Residue replacements in a nanobody designed against ribosomal protein uS17

The target is the bacterial small ribosomal subunit protein uS17.

Target sequence: MASEPRGSRKVKIGVVVSAKMEKTVVVRVERIFSHPQYLKVVRSSKKYYAHTELKVSEGDKVKIQETRPLSKLKRWRVIEHVGVVS

Starting nanobody, numbered sequentially along the chain: QVQLVESGGGMVQPGGSLRLSCAASGFTFDVYLDAWVRRAPGKGPEWVSTIYSVDGETYYADSVKGRFTISRDNAKNTLYLQMNSLKPEDTALYYCARFVIILYLRGVEIRPYWGQGTQVTVSS

Structure prediction before any mutation:
């Protein structure tokens, strides 16, 4: 019965690199984490398709949250406009 | 200007506990990795623990896993390291670090910032 609580939905911050689709943006998210021994940070970059009801443009920083699939590629939504890129 | 200030170091007996703090000020970035790094006498830097700003995910070196807990109070912009079951080999100068991730439209820059360190000494 109480076999769920579900885990928290994941949150990421990234930059809008494409806003050409209706209510959909492509967000680039940088991941970093410590590499062994000498605090070398390792980074990787991934792009996510995110649904947006907010007005966002290329170059905006946004917070995205994992959601149920809204389409084949769209499993994220914009929940916050954080700022703009430097 | 940005600043990281550690506090909470001191002398403690084996088995004891300490809580380190690192107050951050002047930062305007939302994406960063906070870390504790220690330097024991005569040794190079050793990574201790990391917490990611975006999701709060934490990571620990094997040597401290289960004994140390990293956390952050976002309202106070303060990083903590709770150190339990301290051993003589934990004796070191402990630094906090912030790796700021600066997002550009085409690219990224990682900018490190370091505190001055706080001494932890574990001995009888």
């Amino acid at each position: 019965m109480a076999s769920e609580p579900r885990g928290s939905r994941k949150v990421k911050i990234g930059v809008v690199v494409s806003a050409k689709m209706e209510k959909t943006v492509v967000v680039r998210v940088e991941r970093i984490f410590s590499h062994p021994q000498y605090l070398k940070v390792v980074r990787s970059s991934k792009k996510y398709y995110a649904h947006t009801e907010l007005k966002v443009s290329e170059g905006d920083k946004v917070k995205i949250q994992e959601t149920r699939p809204l389409s084949k590629l769209k499993r994220w939504r914009v929940i916050e406009h954080v700022g703009v890129v430097s | 200007q940005v600043q990281l200030v550690e506090s909470g170091g001191g002398m403690v007996q084996p088995g004891g506990s300490l809580r380190l703090s690192c107050a951050a000020s002047g930062f305007t970035f939302d994406v960063y990795l906070d870390a504790w790094v220690r330097r024991a006498p005569g040794k190079g830097p050793e990574w201790v623990s990391t917490i990611y700003s975006v999701d709060g995910e934490t990571y620990y070196a094997d040597s401290v896993k289960g004994r140390f807990t990293i956390s952050r109070d976002n309202a106070k912009n303060t990083l903590y390291l709770q150190m339990n079951s301290l051993k003589p080999e934990d004796t070191a100068l402990y630094y906090c670090a912030r790796f700021v991730i600066i997002l550009y439209l085409r690219g990224v820059e990682i900018r490190p910032y370091w505190g001055q360190g706080t001494q932890v000494t574990v001995s009888s």

All structures described here are computational predictions, and each outcome is calculated from the modelled interface rather than measured.

The first variant combines Y104R and R106P in the binder's CDR3. In the starting design, which serves as the baseline, Tyr104 rests against target Ser86 and hydrogen-bonds through its backbone to target Arg28, which binder Arg106 only grazes. The pair is strongly disfavored by the calculation. No reliable binding pose emerges, so there are no contacts to explain the result, although proline could restrict the shape of the loop.

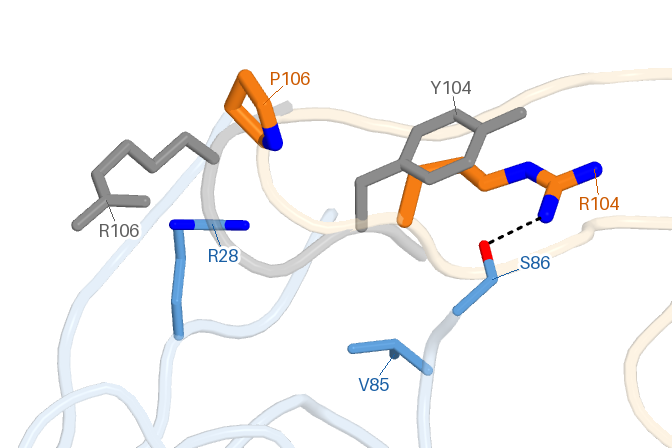
Y104R and R106P near target Arg28, Val85 and Ser86, with old side chains in gray, new ones in orange and target residues in blue. Here and below, any dashes link polar atoms that lie close in one sampled model; some don't hold up in repeat predictions, and the text doesn't count them.

The next variant pairs Y104L with G107Y. Like Tyr104, binder Gly107 uses its backbone to bond to target Arg28. These replacements are expected to reduce affinity greatly, and the nanobody cannot be placed with confidence. A ring may fit poorly where glycine stood, but the two effects cannot be separated.

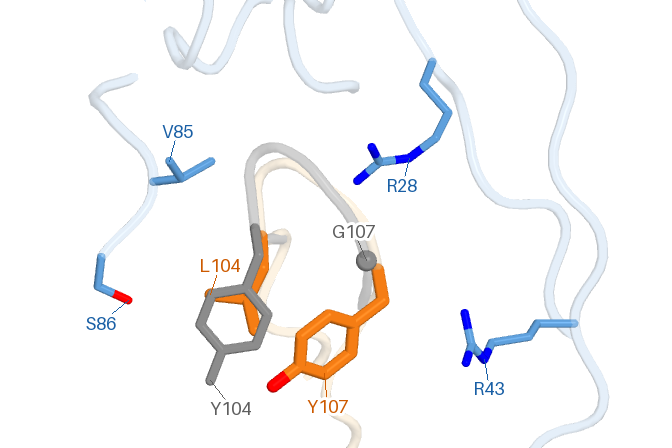
Y104L and G107Y, with target Arg28, Arg43, Val85 and Ser86.

L103Y and Y104G alter adjacent CDR3 residues: Leu103, which lies against target Gly14, Glu30 and Lys61, and Tyr104, beside target Arg28 and Ser86. The calculation disfavors this variant by a wide margin. The pose is again uncertain, leaving the share of each replacement unknown.

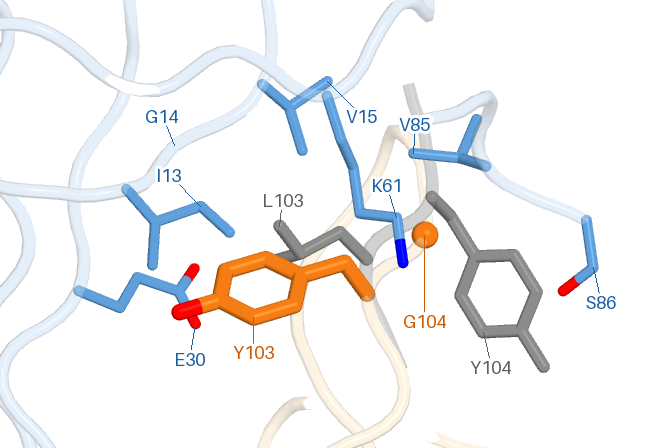
L103Y and Y104G among target residues including Gly14, Glu30, Lys61 and Ser86.

Y104G is then made alone, removing the ring that meets target Ser86. It is expected to hurt severely, and no dependable pose results. Since glycine could still make the backbone bond to target Arg28, the likely cause is added loop flexibility, perhaps together with the lost packing.

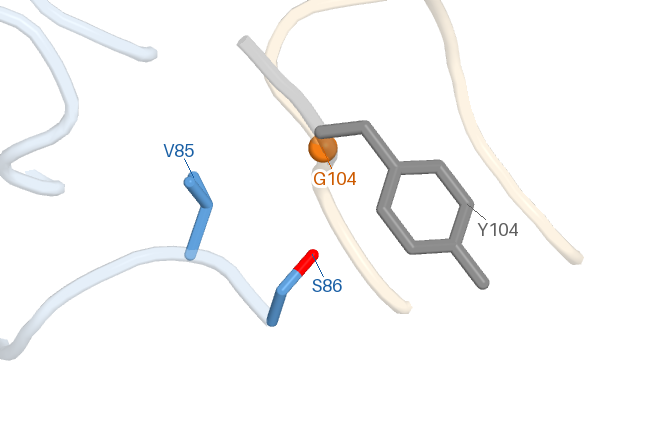
Y104G beside target Val85 and Ser86.

Y104R alone exchanges the same ring for a long, positively charged side chain. This is disfavored by the calculation, though less heavily than in combination with R106P. Binder Arg104 keeps the backbone bond to target Arg28 and hydrogen-bonds to target Ser86. A mobile, charged side chain may support the loop less well than a more hydrophobic one.

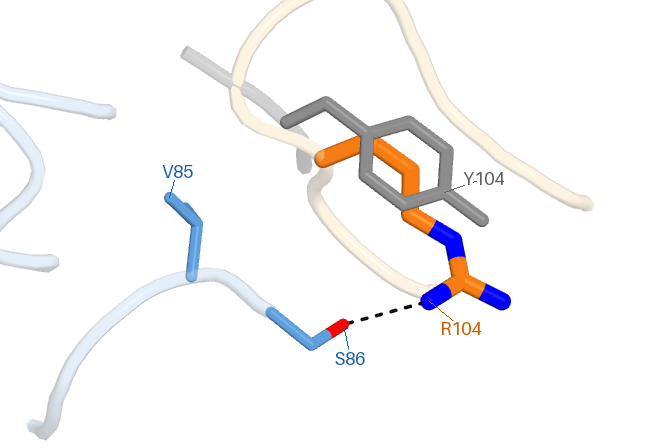
Y104R beside target Val85 and Ser86.

In CDR1, V31D puts a carboxylate in place of a valine that touches target Ile13. Predicted affinity is essentially unchanged, and the starting design remains the baseline. Asp31 still touches Ile13, while binder Asp55 gains a salt bridge to target Lys12 and binder Leu105 loses contact with target Val17. These changes may offset each other.

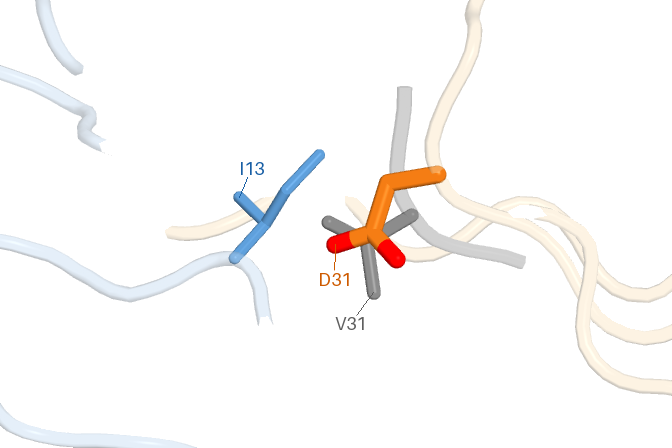
V31D next to target Ile13.

Also in CDR1, L33Y replaces a leucine that sits against target Ile32. The calculation strongly favors it, and it becomes the baseline. Tyr33 keeps Ile32 and also reaches target Arg31. Elsewhere, binder Asp30 forms a salt bridge with target Lys61, binder Tyr52 meets target Lys12, and binder Asp55 bonds to the backbone of target Val11, although binder Ile110 leaves target Val41. The broad ring probably covers more of this target strand and helps CDR1 and CDR2 settle against the neighboring ones.

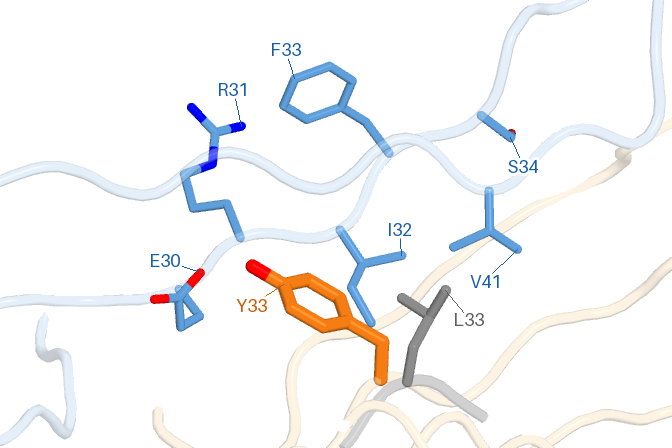
L33Y with target Glu30 through Ser34 and Val41.

L105R and V108S are introduced together in CDR3. Leu105 touches target Val17 and bonds through its backbone to target Arg28, while Val108 lies against target Glu30 and Arg43. The pair is expected to enhance affinity and joins L33Y in the baseline. Arg105 retains the Arg28 bond, contacts target Gly59, hydrogen-bonds to the backbone of target Glu58, and pairs its own backbone with that of target Ser86. Ser108 hydrogen-bonds to Glu30 and, through its backbone, to Arg43. Binder Trp47 gains target Val41, and binder Tyr104 releases Ser86. Polar side chains plausibly suit this charged surface better than aliphatic ones, but neither replacement can be credited alone.

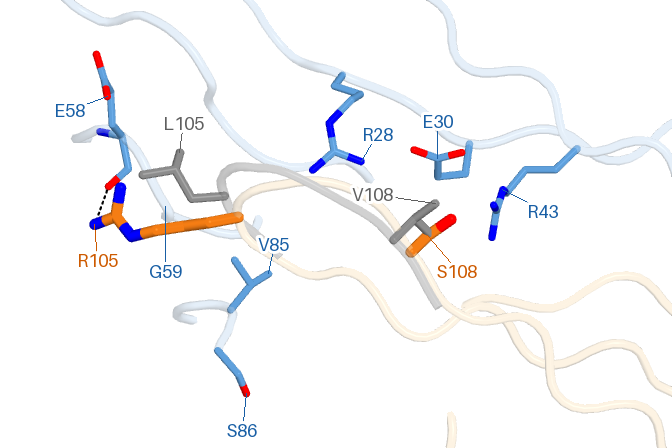
L105R and V108S, with target Arg28, Glu30, Arg43, Glu58, Gly59 and Ser86.

V54W and R105N change the CDR2 valine nestled against target Val11, Lys12 and Ile13, and the arginine engaging target Arg28, Glu58, Gly59 and Ser86. Together they are expected to reduce affinity sharply. The nanobody shifts, with Trp54 touching target Ile13 and Phe33 and bonding through its backbone to target Lys63, while Asn105 keeps only the Arg28 bond. The indole may be too large for the valine's site and asparagine too short to match arginine; either could contribute.

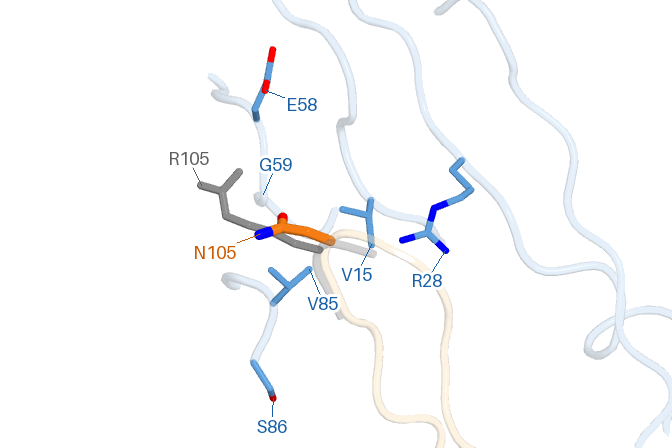
R105N, with target Arg28, Glu58, Gly59 and Ser86.

Y104I replaces a tyrosine whose only contact in the present baseline is its backbone bond to target Arg28. The calculation is about indifferent to the change, and tyrosine is kept. Ile104 makes the same bond. With the ring already away from target Ser86, a branched hydrophobic side chain seems sufficient to support the loop.

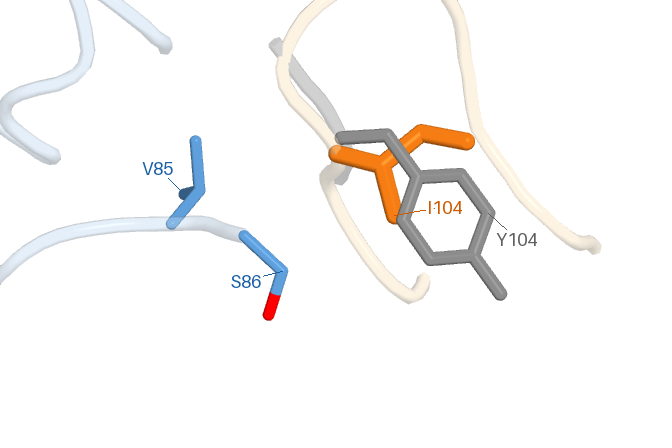
Y104I beside target Val85 and Ser86.

S108W places an indole where the binder's serine hydrogen-bonds to target Glu30 and Arg43. This variant is heavily disfavored by the calculation. Trp108 lies against both residues but bonds to neither, and binder Ile110 loses contact with Arg43. Bulk appears to be a poor substitute for hydrogen bonding at this charged spot.

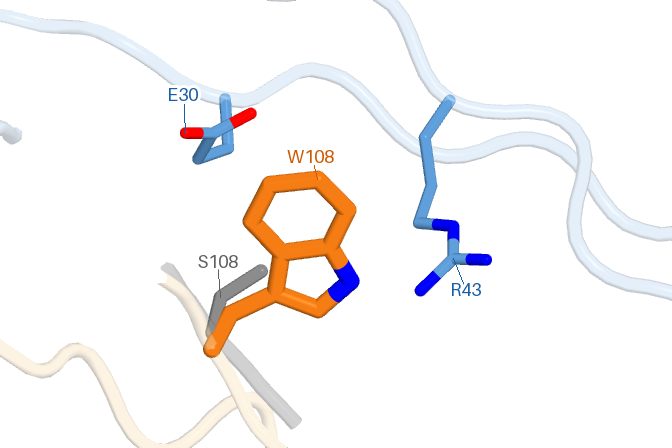
S108W with target Glu30 and Arg43.

In CDR2, D55W replaces an aspartate that forms a salt bridge with target Lys12 and both touches target Val11 and bonds to its backbone. It is expected to hurt greatly. Trp55 merely brushes Val11, and binder Tyr33 and Tyr52 lose their respective contacts with target Arg31 and Lys12. Contacts gained elsewhere apparently cannot make up for a small acid well matched to the lysine and the nearby backbone.

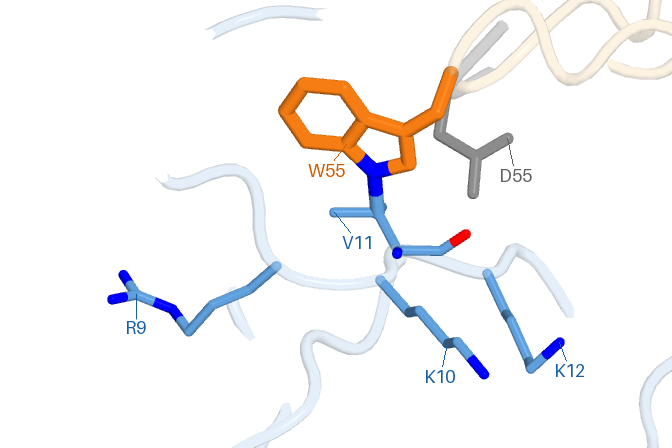
D55W alongside target Arg9, Lys10, Val11 and Lys12.

Y33L restores the starting leucine in place of the binder tyrosine spanning target Arg31 and Ile32. The reversion is expected to reduce affinity. Leu33 touches target Ile32 and Phe33 but not Arg31. Binder Trp47 gains bonds to the target backbone at His35 and Tyr38, whereas binder Tyr52 and Asp55 lose theirs at Ile13 and Val11. This supports the inference that Tyr33 helps seat CDR2.

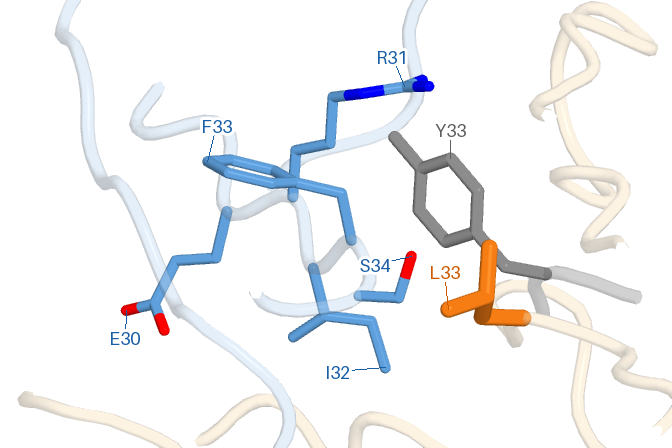
Y33L with target Glu30 through Ser34.

Y59R changes a CDR2 tyrosine that has no consistent contact with the target. It is expected neither to help nor to hurt appreciably and is not carried forward. Arg59 reaches target Phe33 but also approaches target Arg31, so repulsion between like charges may cancel the added packing.

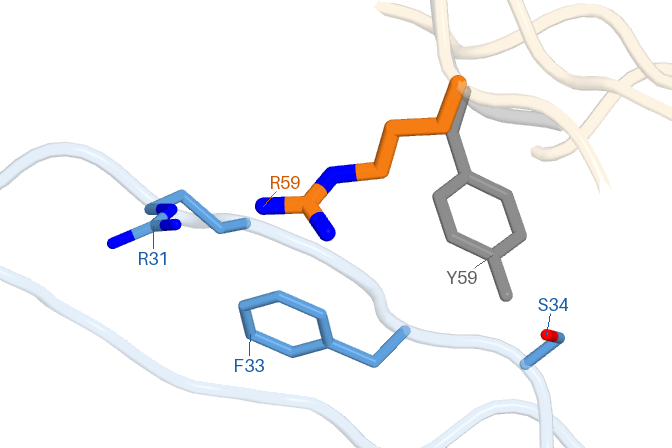
Y59R near target Arg31, Phe33 and Ser34.

In CDR1, D30W replaces the aspartate paired with target Lys61. The calculation disfavors this variant. Trp30 lies against target Ile13 and Val82, but the salt bridge is gone, as are the contacts of binder Trp47 with target Val41 and binder Arg105 with target Gly59. The charge pair seems to be worth more here than the added hydrophobic surface.

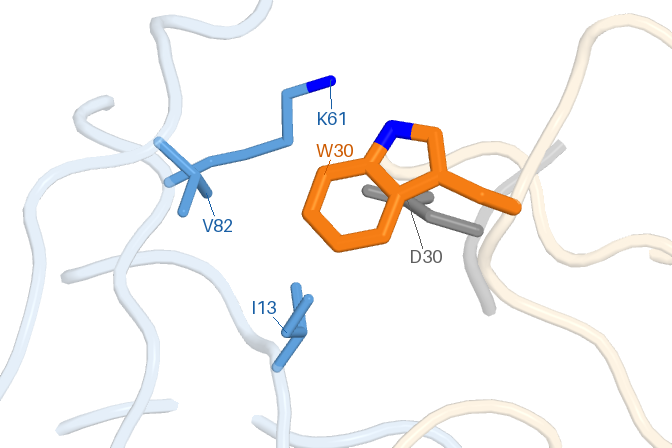
D30W with target Ile13, Lys61 and Val82.

L103R introduces a positive charge where the CDR3 leucine meets target Gly14, Glu30 and Lys61. A large reduction in affinity is expected. Arg103 bonds to the backbone of target Ile13 and touches target Gly14, Val15 and Glu30, but binder Arg105 loses its hold on target Arg28 and Gly59. The longer side chain probably disturbs the adjoining loop, and its charge may sit poorly near Lys61.

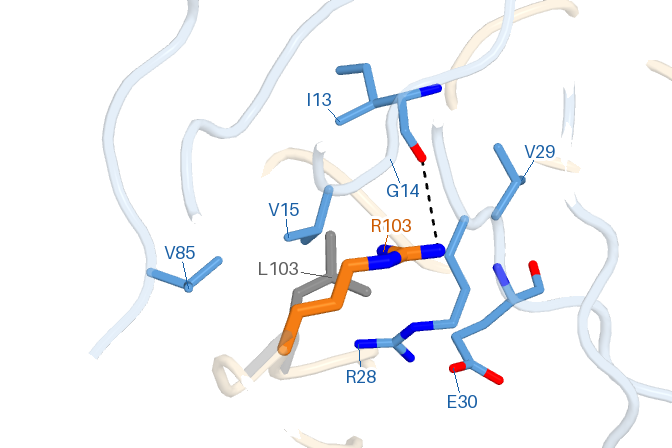
L103R among target residues including Ile13, Gly14, Val15, Arg28 and Glu30.

Y33A and R105Q shorten both the tyrosine on target Arg31 and Ile32 and the arginine contacting target Arg28, Glu58, Gly59 and Ser86. The combination is strongly disfavored by the calculation. Ala33 retains only Ile32, and Gln105 keeps Arg28 and Gly59 without the bonds to Glu58 and Ser86. Binder Tyr52 moves from target Lys12 and Ile13 to Ile32. The earlier Y33L result suggests that losing the ring contributes, while the cost of glutamine is not isolated.

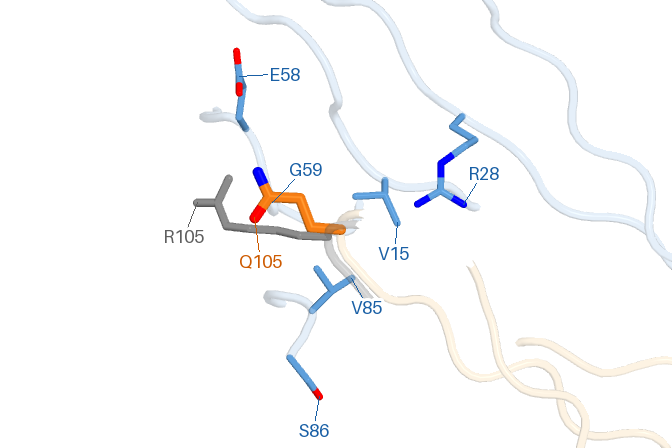
R105Q, with target Arg28, Glu58, Gly59 and Ser86.

V54F and G107W put aromatic rings at the valine touching target Val11, Lys12 and Ile13 and at the glycine bonded to target Arg28. This variant is expected to hurt badly. Phe54 keeps Val11 and Ile13 but loses Lys12, and Trp107 preserves the backbone bond without adding contacts. Binder Tyr33 also leaves target Arg31, and binder Tyr52 leaves Lys12. Crowding at either site, or both, is a plausible cause.

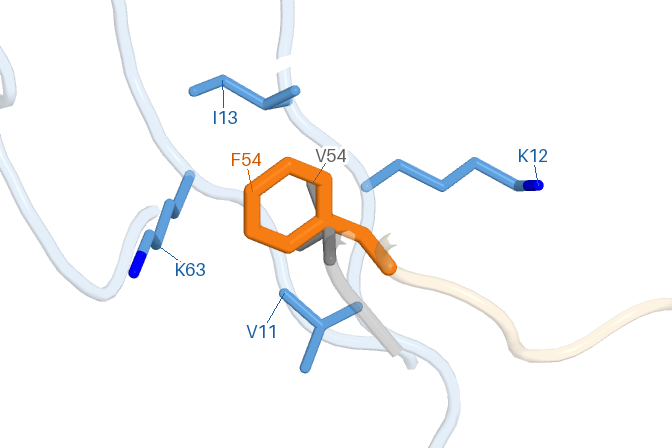
V54F with target Val11, Lys12, Ile13 and Lys63.

The best design overall carries L33Y, L105R and V108S. It is strongly favored by the calculation over the starting nanobody, and its interface is predicted with confidence.

Final sequence: QVQLVESGGGMVQPGGSLRLSCAASGFTFDVYYDAWVRRAPGKGPEWVSTIYSVDGETYYADSVKGRFTISRDNAKNTLYLQMNSLKPEDTALYYCARFVIILYRRGSEIRPYWGQGTQVTVSS

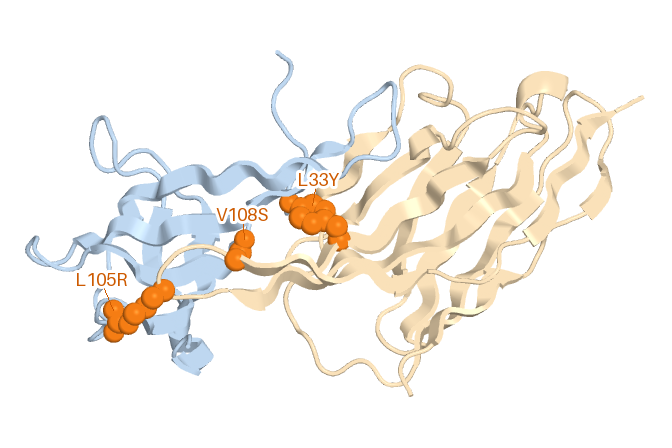
The whole final complex, with the target in pale blue, the binder in pale orange and side chains that differ from the start as orange spheres.

The predictions favor a binder that covers the strands of uS17 with well-fitted side chains and meets their lysines with acids. Tyrosine is preferred to leucine at binder position 33, over target Arg31 and Ile32. Binder Asp30 pairs with target Lys61, and binder Asp55 and Glu57 with target Lys12, Glu57 also reaching target Lys10. Binder Tyr52 and the compact Val54 lie along the target stretch from Val11 to Ile13. Hydrophobic contacts from binder Pro45, Trp47, Phe99, Ile101, Ile110 and Trp114 cover target Ile32, Leu39 and Val41, though no variant tests them.

In CDR3, the predictions favor leucine at 103, a substantial hydrophobic or aromatic residue at 104, and a loop shape that presents the backbone of 104, 105 and Gly107 to target Arg28. A long, basic Arg105 and a small, polar Ser108 are favored as a pair. Binder positions 31 and 59 tolerate the replacements tried, without gain. The calculation argues against glycine or arginine at 104, arginine at 103, and tryptophan in place of the polar residues at 30, 55 and 108. Aromatic residues at 54 and 107 also warrant caution, although they are disfavored here only in combination with other replacements.